# Reshaping a minibinder against a Deferribacterales anti-sigma factor antagonist

Target sequence: MWEYKNEGGITTVITPPKSINYDTLEDFRKLVRELAESGCVKAVINMNRTIYIDSSGLGTLVKAAADLRHSGGDLRLAAVSPGITDILRITSLHKVLKVYKDTESALKSYG

Starting binder, 63 residues: MSLQEIVIKYLEKFLGSDDPEEQKEILKDMIKELKENPDIDDEKVKITLKIYEGILKEFEEDQ

A model of the two together, with the target as the first chain:
Amino acid sequence: MWEYKNEGGITTVITPPKSINYDTLEDFRKLVRELAESGCVKAVINMNRTIYIDSSGLGTLVKAAADLRHSGGDLRLAAVSPGITDILRITSLHKVLKVYKDTESALKSYG
Amino acid sequence: MSLQEIVIKYLEKFLGSDDPEEQKEILKDMIKELKENPDIDDEKVKITLKIYEGILKEFEEDQ
Repeated sequence: MWEYKNEGGITTVITPPKSINYDTLEDFRKLVRELAESGCVKAVINMNRTIYIDSSGLGTLVKAAADLRHSGGDLRLAAVSPGITDILRITSLHKVLKVYKDTESALKSYG
Repeated sequence: MSLQEIVIKYLEKFLGSDDPEEQKEILKDMIKELKENPDIDDEKVKITLKIYEGILKEFEEDQ
């Protein structure tokens, strides 16, 4: 289950489930669309409970980042596990998705 | 050209673009070059290709 909380203004913290996979991605896509339409275009994905992500999940995160960037915002990751960090580095996705130690750091990055 | 050098070259173009259709074409070009890589049997190349094919699919389904 994807949980989310508005953190004031146009910033939202989204918390994915333990495994990010095909079954729950449509709910996330709908959430991103709603955020973009309402002007809440600065997102933080709190990955602190996520231990697995497949290629569909990564693709959806990159597409969401691109969509929010097109709307003047961004999508930034926080508390990414070492295993997922290795995947981001191997594929160079760490250059596409900004990663922060924790939610507080990611929120501060928005200024 | 190494895996990282190929991917970073295309990602710089991708990040510099604000046009989703251009971004889609950049991803297609990266994937083509990755499929032609002499080290295609290497696990890191295979993982990278699979992930960027997944990313391209997300851009293609935005119709």

The site on the anti-sigma factor antagonist comprised two largely helical stretches, Ser55 to His70 and Arg89 to Val96. Target Leu58, Val62, Leu93 and Val96 offered a hydrophobic surface, with Arg29, Thr60 and Lys63 forming a polar edge.

The binder engaged it through helices 1 and 3. From helix 1, Ile8, Leu11 and Leu15 together covered target Ser92, Lys95 and Val96. Along helix 3, Lys44, Thr48, Ile51 and Tyr52 gathered around target Ile90 and Thr91, Ile55 lay over target Gly59 and Val62, and Glu58, Phe59 and Asp62 met target Lys63.

All structures and outcomes here were computed, and none was tested at the bench. Every change was made in the binder, starting from the baseline, meaning the best design so far.

## Variant 1

The prediction was that p.Gln23Pro/p.Ile51Val probably left the binder holding the target less tightly than the starting design. Valine kept target Leu58 and Thr91 but no longer reached Ser55. Binder Gln23 had only grazed target Ala66, but proline lacks a backbone amide hydrogen and may have unsettled helix 2.

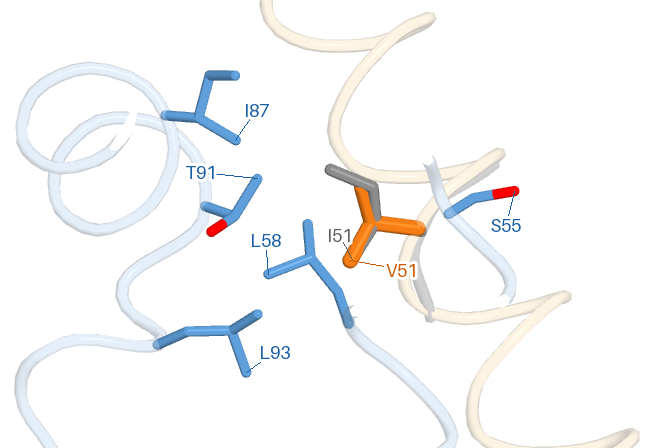
Binder p.Ile51Val, with the old side chain gray, the new one orange, and target Ser55, Leu58, Ile87, Thr91 and Leu93 blue. Each close-up shows one of several predicted models, with close polar atoms joined by dashes; some don't hold up in repeat predictions, and the text doesn't count them.

## Variant 2

What p.Lys50Asn/p.Phe59Tyr did to predicted binding was essentially nothing. Tyrosine stayed against target Lys63 but gave up Ala66, while asparagine, like the lysine before it, only brushed target Ser55. A hydrogen bond appeared between binder Asp18 and target His70, without net benefit.

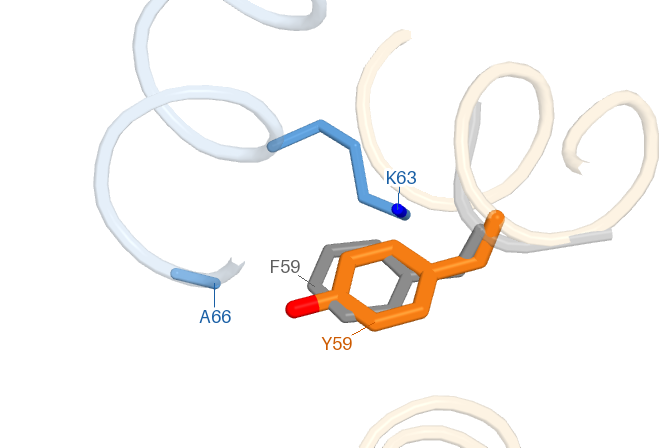
Binder p.Phe59Tyr beside target Lys63 and Ala66.

## Variant 3

For p.Gln4Lys/p.Ile55Val/p.Glu60Ile, the computed verdict was a gain. In helix 1, Lys4 replaced a glancing contact with a hydrogen bond to the backbone of target Arg89. The smaller Val55 still covered target Gly59 and Val62, leaving target Leu93 to binder Ile51. Position 60 had no lasting contact either way. The new bond or the repacking may have helped, but neither was isolated. All three changes entered the baseline.

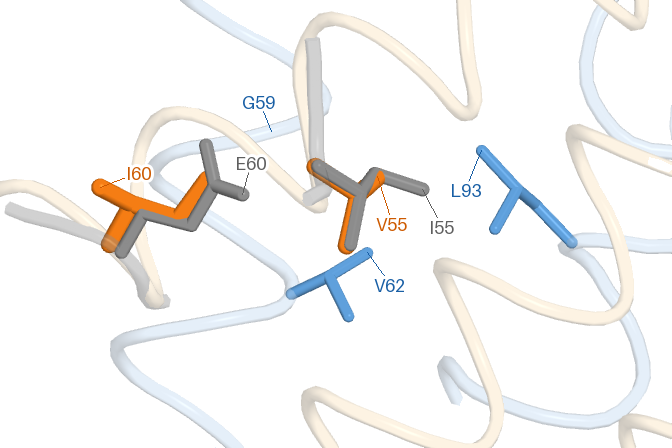
Binder p.Ile55Val/p.Glu60Ile with target Gly59, Val62 and Leu93.

## Variant 4

Set against that baseline, p.Leu3Tyr/p.Glu58Ala outperformed it in the predictions. Tyr3 hydrogen-bonded to the backbone of target Ile90, where leucine had made no stable contact, and binder Lys4 settled against the same residue. Ala58 retained only target Gly59, surrendering glutamate's salt bridge to Arg29, hydrogen bond to Thr60 and contact with Lys63. Contacts with target His70 also went.

Exposed polar pairs compete with water, so those interactions may have been worth little, or the tyrosine may have outweighed their loss. Both changes were carried forward.

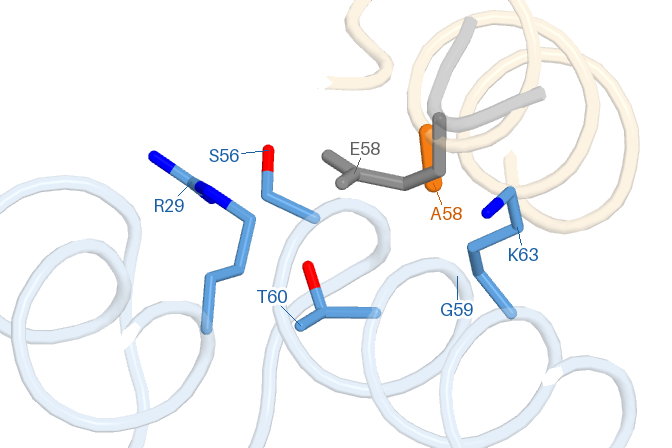
Binder p.Glu58Ala with target Arg29, Gly59, Thr60 and Lys63.

## Variant 5

Given p.Ile47Leu/p.Tyr52Met, the variant was expected to equal the baseline in binding. Methionine lost tyrosine's packing and backbone hydrogen bond at target Thr91 but stayed against Leu93, and binder position 47 remained peripheral. This suggested that hydrophobic reach mattered more at position 52 than the hydroxyl did.

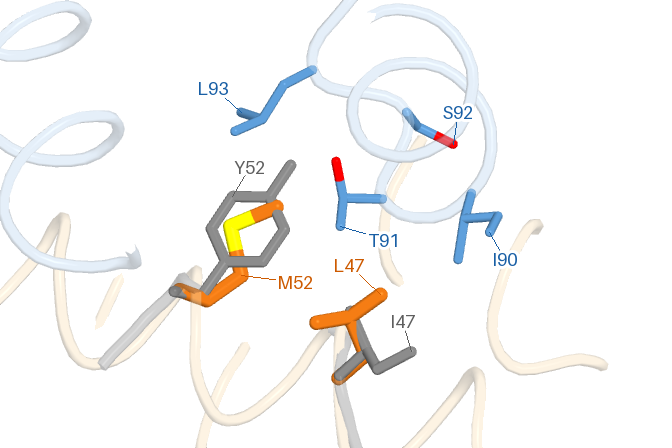
Binder p.Ile47Leu/p.Tyr52Met beside target Ile90, Thr91, Ser92 and Leu93.

## Variant 6

As modelled, p.Tyr3Phe/p.Gln23Glu/p.Asp62Glu probably left binding just as tight. Without a hydroxyl, Phe3 lost the bond to target Ile90. Meanwhile Glu23 hydrogen-bonded to target His70, and the longer Glu62 traded a salt bridge with target Lys63 for one with Arg29, also bonding to Thr60. Gains and losses may have cancelled.

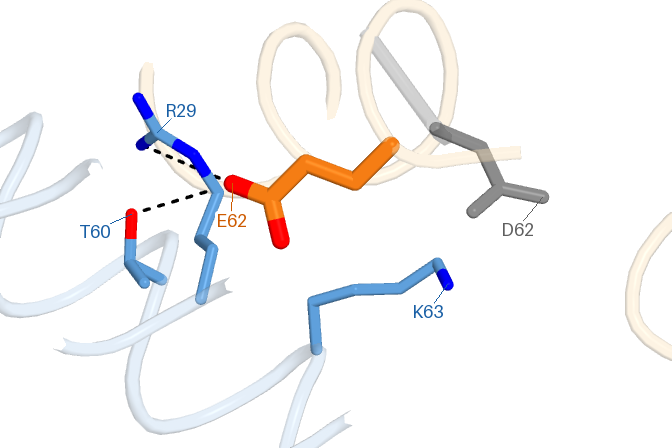
Binder p.Asp62Glu with target Arg29, Thr60 and Lys63.

## Variant 7

What p.Lys44Arg/p.Gly54Pro/p.Gln63His did to predicted binding was reduce it sharply. The binder shifted, and although Arg44 bonded to the backbone of target Ile90, binder Tyr3 and Lys4 lost their own bonds to the target backbone. Binder position 63 stayed out of contact. A proline within helix 3, the main contact helix, was the likeliest cause, though it was not tested alone.

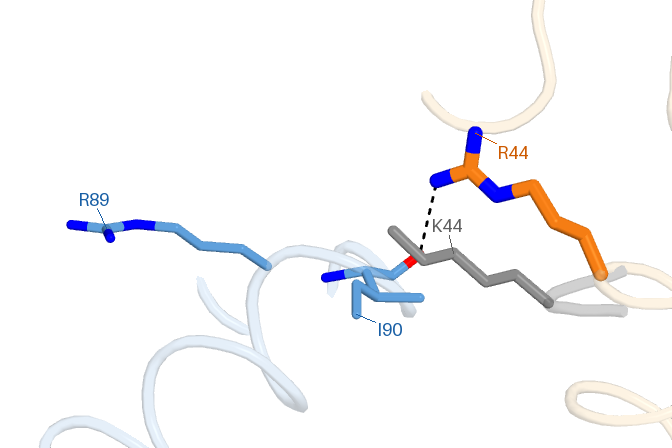
Binder p.Lys44Arg near target Arg89 and Ile90, with the old binder laid onto the new pose.

## Variant 8

The computed verdict on p.Glu21Lys/p.Ile51Val was neutral. The charge reversal in helix 2 lay outside the interface. Valine again let go of target Ser55 but held Leu58, Thr91 and Leu93, apparently preserving the useful hydrophobic contact. That pointed toward the proline as the trouble in variant 1, although the baseline had since changed.

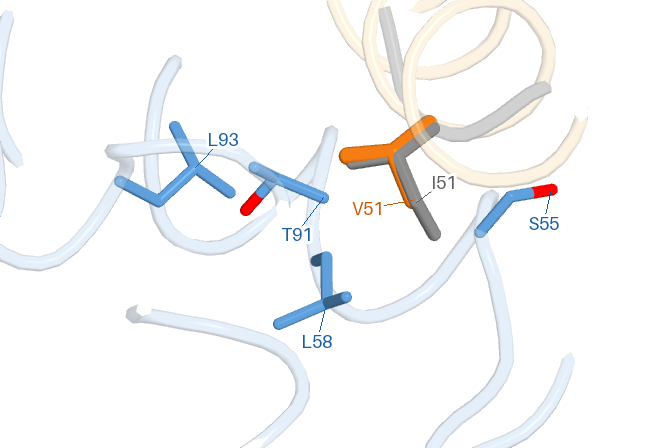
Binder p.Ile51Val among target Ser55, Leu58, Thr91 and Leu93.

## Variant 9

Compared with the baseline, p.Lys44Asn/p.Ile51Ser/p.Phe59Asn was predicted to underperform by a wide margin. Ser51 scarcely reached the patch that isoleucine had covered, target Ser55, Leu58, Thr91 and Leu93. Asn59 lost target Ala66, and binder Phe14 left target Val62, while Asn44 still met target Ile90. Small polar side chains plausibly left the hydrophobic surface poorly filled.

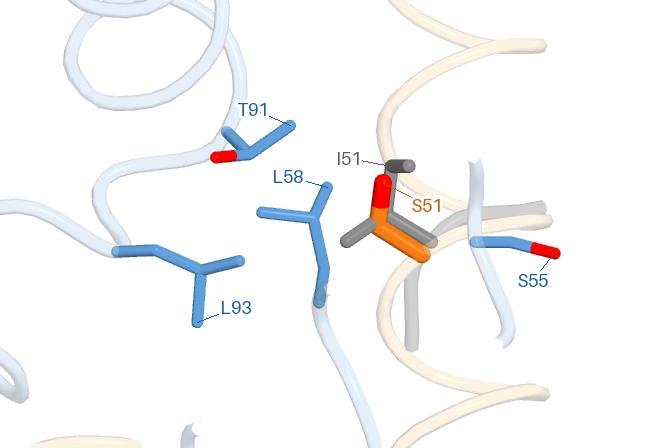
Binder p.Ile51Ser with target Ser55, Leu58, Thr91 and Leu93.

## Variant 10

By prediction, p.Leu11Tyr/p.Leu15Phe/p.Ala58Gln probably left the binder far less tightly bound. Tyr11 exchanged target Ser92 for Lys95, Phe15 extended from target Val96 to Ala66 and Arg69, and Gln58 hydrogen-bonded to target Arg29 and Thr60. Yet binder Lys4 lost target Arg89 and Ile90, and binder Phe14 lost target Val62. The added bulk may have kept helix 1 from seating properly.

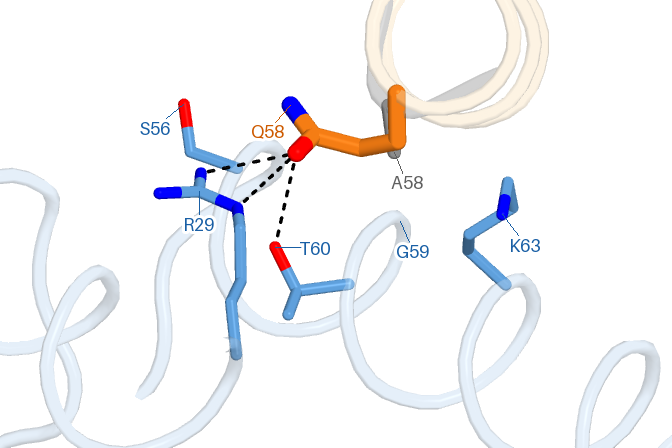
Binder p.Ala58Gln beside target Arg29, Gly59, Thr60 and Lys63.

## Variant 11

With p.Leu15Met/p.Gly54Ala/p.Gln63Arg, binding was expected to match the baseline. Methionine preserved leucine's contact with target Val96. Ala54 rested its methyl group on target Ser55, while binder Ala58 moved from target Gly59 to Lys63. The terminal Arg63 reached target Arg33, where like charges may have offset any benefit.

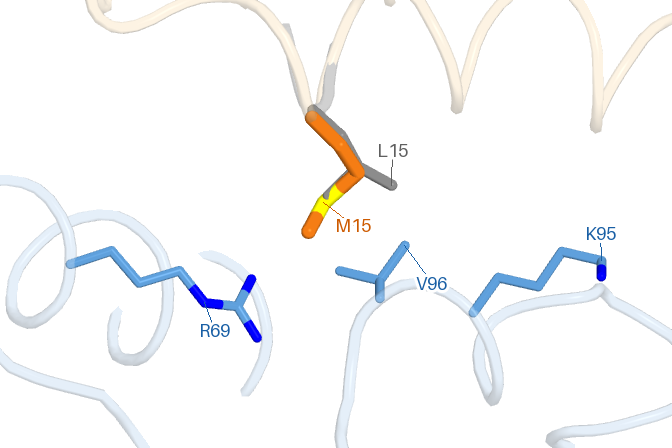
Binder p.Leu15Met near target Arg69, Lys95 and Val96.

## Variant 12

The effect of p.Lys4Ile/p.Ile51Asn/p.Ala58Asp on predicted binding was a large reduction. The binder could not be placed reliably, so no new contacts could explain it. Chemically, the changes removed the amine available to bond to target Arg89, made the side chain facing target Leu58 and Leu93 polar, and added charge near target Gly59. Any of these could have contributed.

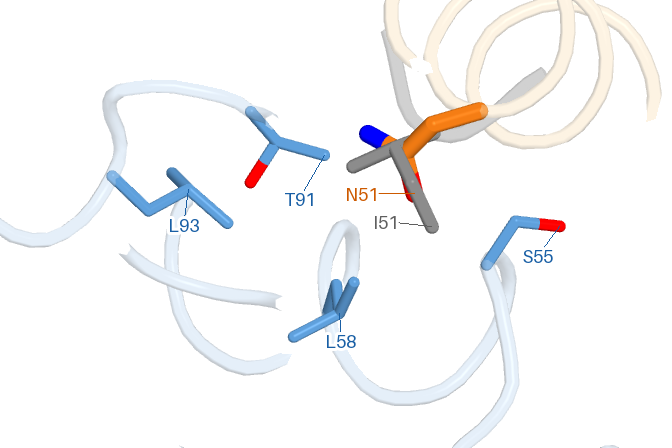
Binder p.Ile51Asn with target Ser55, Leu58, Thr91 and Leu93.

## Variant 13

For p.Ile51Val/p.Tyr52Met/p.Gln63Asn, the modelled verdict was neutral. Val51 held target Leu58 and Thr91, and Met52 lay against target Thr91 and Leu93 without tyrosine's hydrogen bond. Binder Thr48 gained a bond to the backbone of target Ile90, and the binder's last residue stayed free. Both central positions seemed to tolerate hydrophobic substitutes, even together.

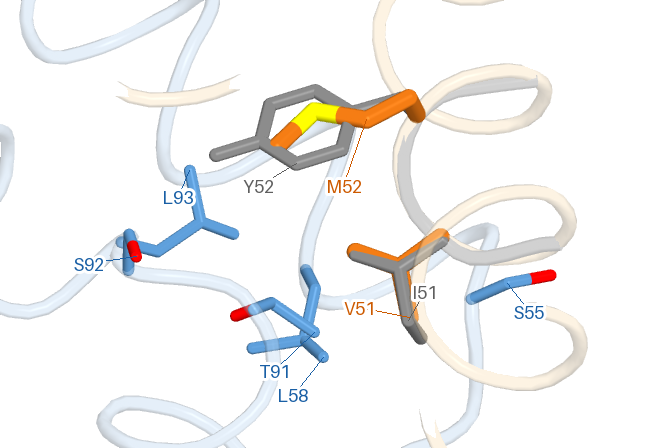
Binder p.Ile51Val/p.Tyr52Met among target Ser55, Leu58, Thr91 and Leu93.

## Variant 14

Against the baseline, p.Thr48Gln/p.Tyr52Val/p.Phe59Arg underperformed badly in the predictions. Gln48 took over hydrogen bonding to the backbone of target Thr91, but Val52, unlike the longer methionine, made no lasting contact. Arg59 lost target Ala66 and stayed beside the similarly charged Lys63. Binder Tyr3 and Lys4 also lost their bonds to the target backbone. Removing both aromatic rings plausibly cost too much packing.

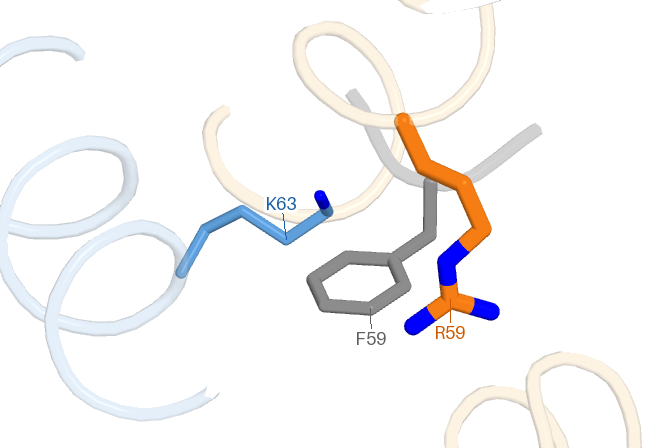
Binder p.Phe59Arg beside target Lys63, with the old binder superposed on the new pose.

## Variant 15

Given p.Phe14Tyr/p.Lys44Leu/p.Ala58Tyr, the variant was expected to fall far short of the baseline. Tyr58 left target Gly59 for Tyr22 and Ser56, bonding to Arg29 and Thr60. Tyr14 spread from target Val62 onto Lys63 and Ala66, and Leu44 kept target Ile90. But the pose moved, and binder Lys4 lost target Arg89 and Ile90. A ring in alanine's place may have levered the binder aside.

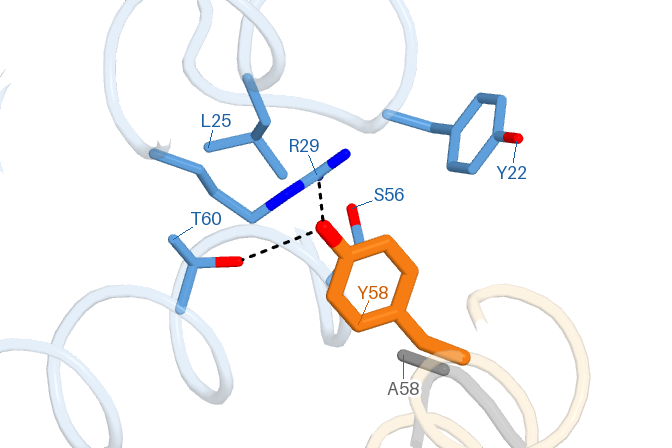
Binder p.Ala58Tyr with target Tyr22, Arg29, Ser56 and Thr60, the old binder overlaid on the new pose.

## Variant 16

According to the prediction, p.Lys46Arg/p.Lys50His/p.Asp62Gly probably left the binder gripping more tightly. Where lysine had only skimmed target Ser55, His50 lay against it and formed a hydrogen bond. Gly62 gave up the salt bridge to target Lys63 but also removed a negative charge near target Asp67, and binder Phe59 gained target Val62. Position 46 remained out of contact. The histidine, the relieved repulsion or both could have been responsible. All three changes joined the baseline.

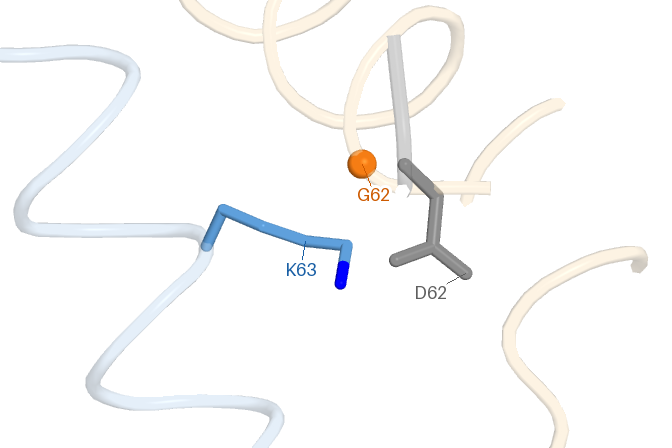
Binder p.Asp62Gly beside target Lys63.

## Variant 17

What p.Glu36Asn/p.Ile51Val did to computed binding was negligible. Position 36, in helix 2, never engaged the target. Val51 lost target Ser55 and kept Leu58 and Thr91, while binder Thr48 gained a bond to the backbone of target Ile90, perhaps compensating.

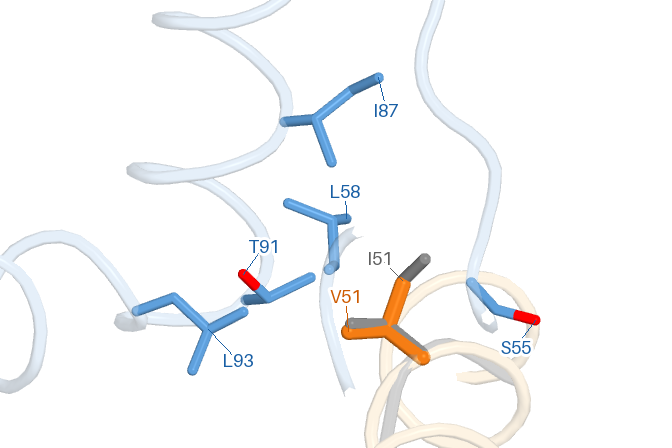
Binder p.Ile51Val with target Ser55, Leu58, Ile87, Thr91 and Leu93.

## Variant 18

The predicted verdict on p.Gly54Leu/p.Ala58Gln was a loss. Leu54 pressed against target Ser55 and Ser56, where glycine had made little contact, and Gln58 bonded to target Arg29. Contacts with target His70 returned, but binder Phe14 and Phe59 both came off target Val62. Larger side chains may have propped helix 3 away from the hydrophobic surface.

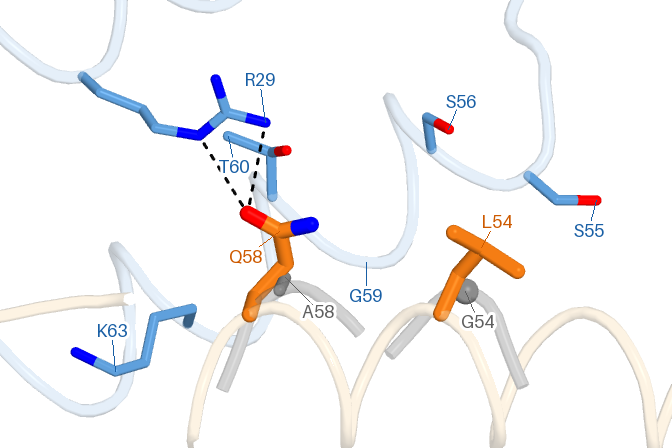
Binder p.Gly54Leu/p.Ala58Gln with target Arg29, Ser55, Ser56, Gly59, Thr60 and Lys63.

## Variant 19

Set beside the baseline, p.Glu36Asn/p.Asn37His/p.Ile51Val matched it in predicted binding. Neither Asn36 nor the loop residue His37 engaged the target. As in variant 17, Val51 gave up target Ser55 and binder Thr48 bonded to target Ile90, so the extra loop change appeared silent.

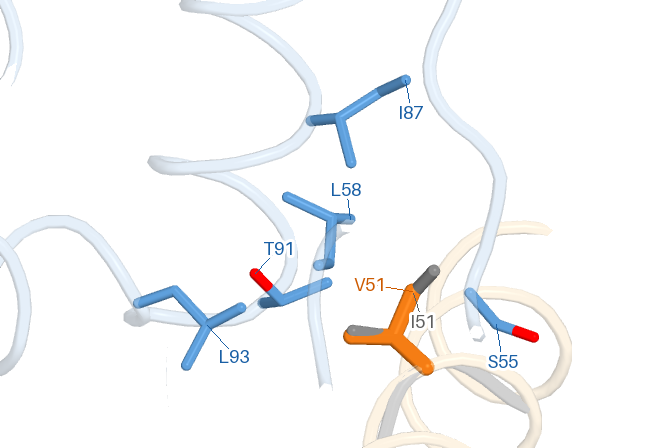
Binder p.Ile51Val amid target Ser55, Leu58, Ile87, Thr91 and Leu93.

## The best design and what the target favored

Variant 16 was the best overall, predicted to bind far better than the start. It combined p.Gln4Lys/p.Ile55Val/p.Glu60Ile, p.Leu3Tyr/p.Glu58Ala and p.Lys46Arg/p.Lys50His/p.Asp62Gly, and its interface was modelled with confidence.

Final sequence: MSYKEIVIKYLEKFLGSDDPEEQKEILKDMIKELKENPDIDDEKVRITLHIYEGVLKAFIEGQ

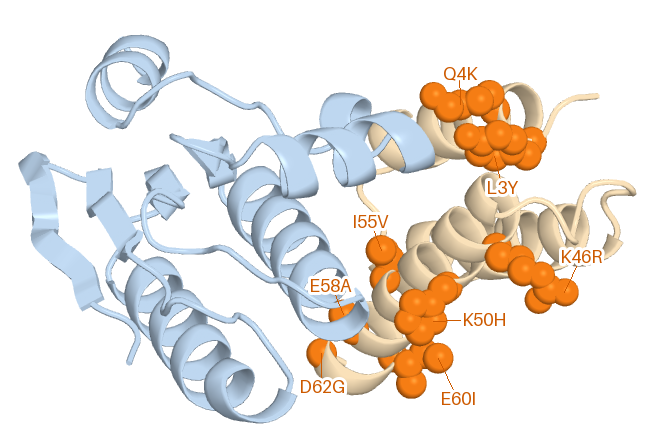
The final complex, with the target pale blue, the binder pale orange and side chains that differ from the start as orange spheres.

The predictions favored a hydrophobic centre on binder helix 3: isoleucine or valine at 51 against target Leu58 and Thr91, tyrosine or methionine at 52 reaching target Leu93, valine at 55 over target Gly59 and Val62, and an aromatic ring at 59 beside target Lys63. Binder Leu11, Phe14 and Leu15 completed the cover of target Val62 and Val96, with methionine tolerated at 15.

Around that centre, the favored designs carried hydrogen-bonding side chains: Tyr3 and Lys4 for the target backbone at Ile90 and Arg89, and His50 for target Ser55. They stayed small where the helices approached closely, with glycine or alanine at binder position 54 and alanine at 58, and needed no acid at 62.

Because changes came in groups, these assignments remained inferences. On that footing, the predictions favored avoiding proline within helices, polar residues at binder position 51, a short side chain at 52, loss of the ring at 59, and bulk at 54 or 58, even when that bulk brought new hydrogen bonds.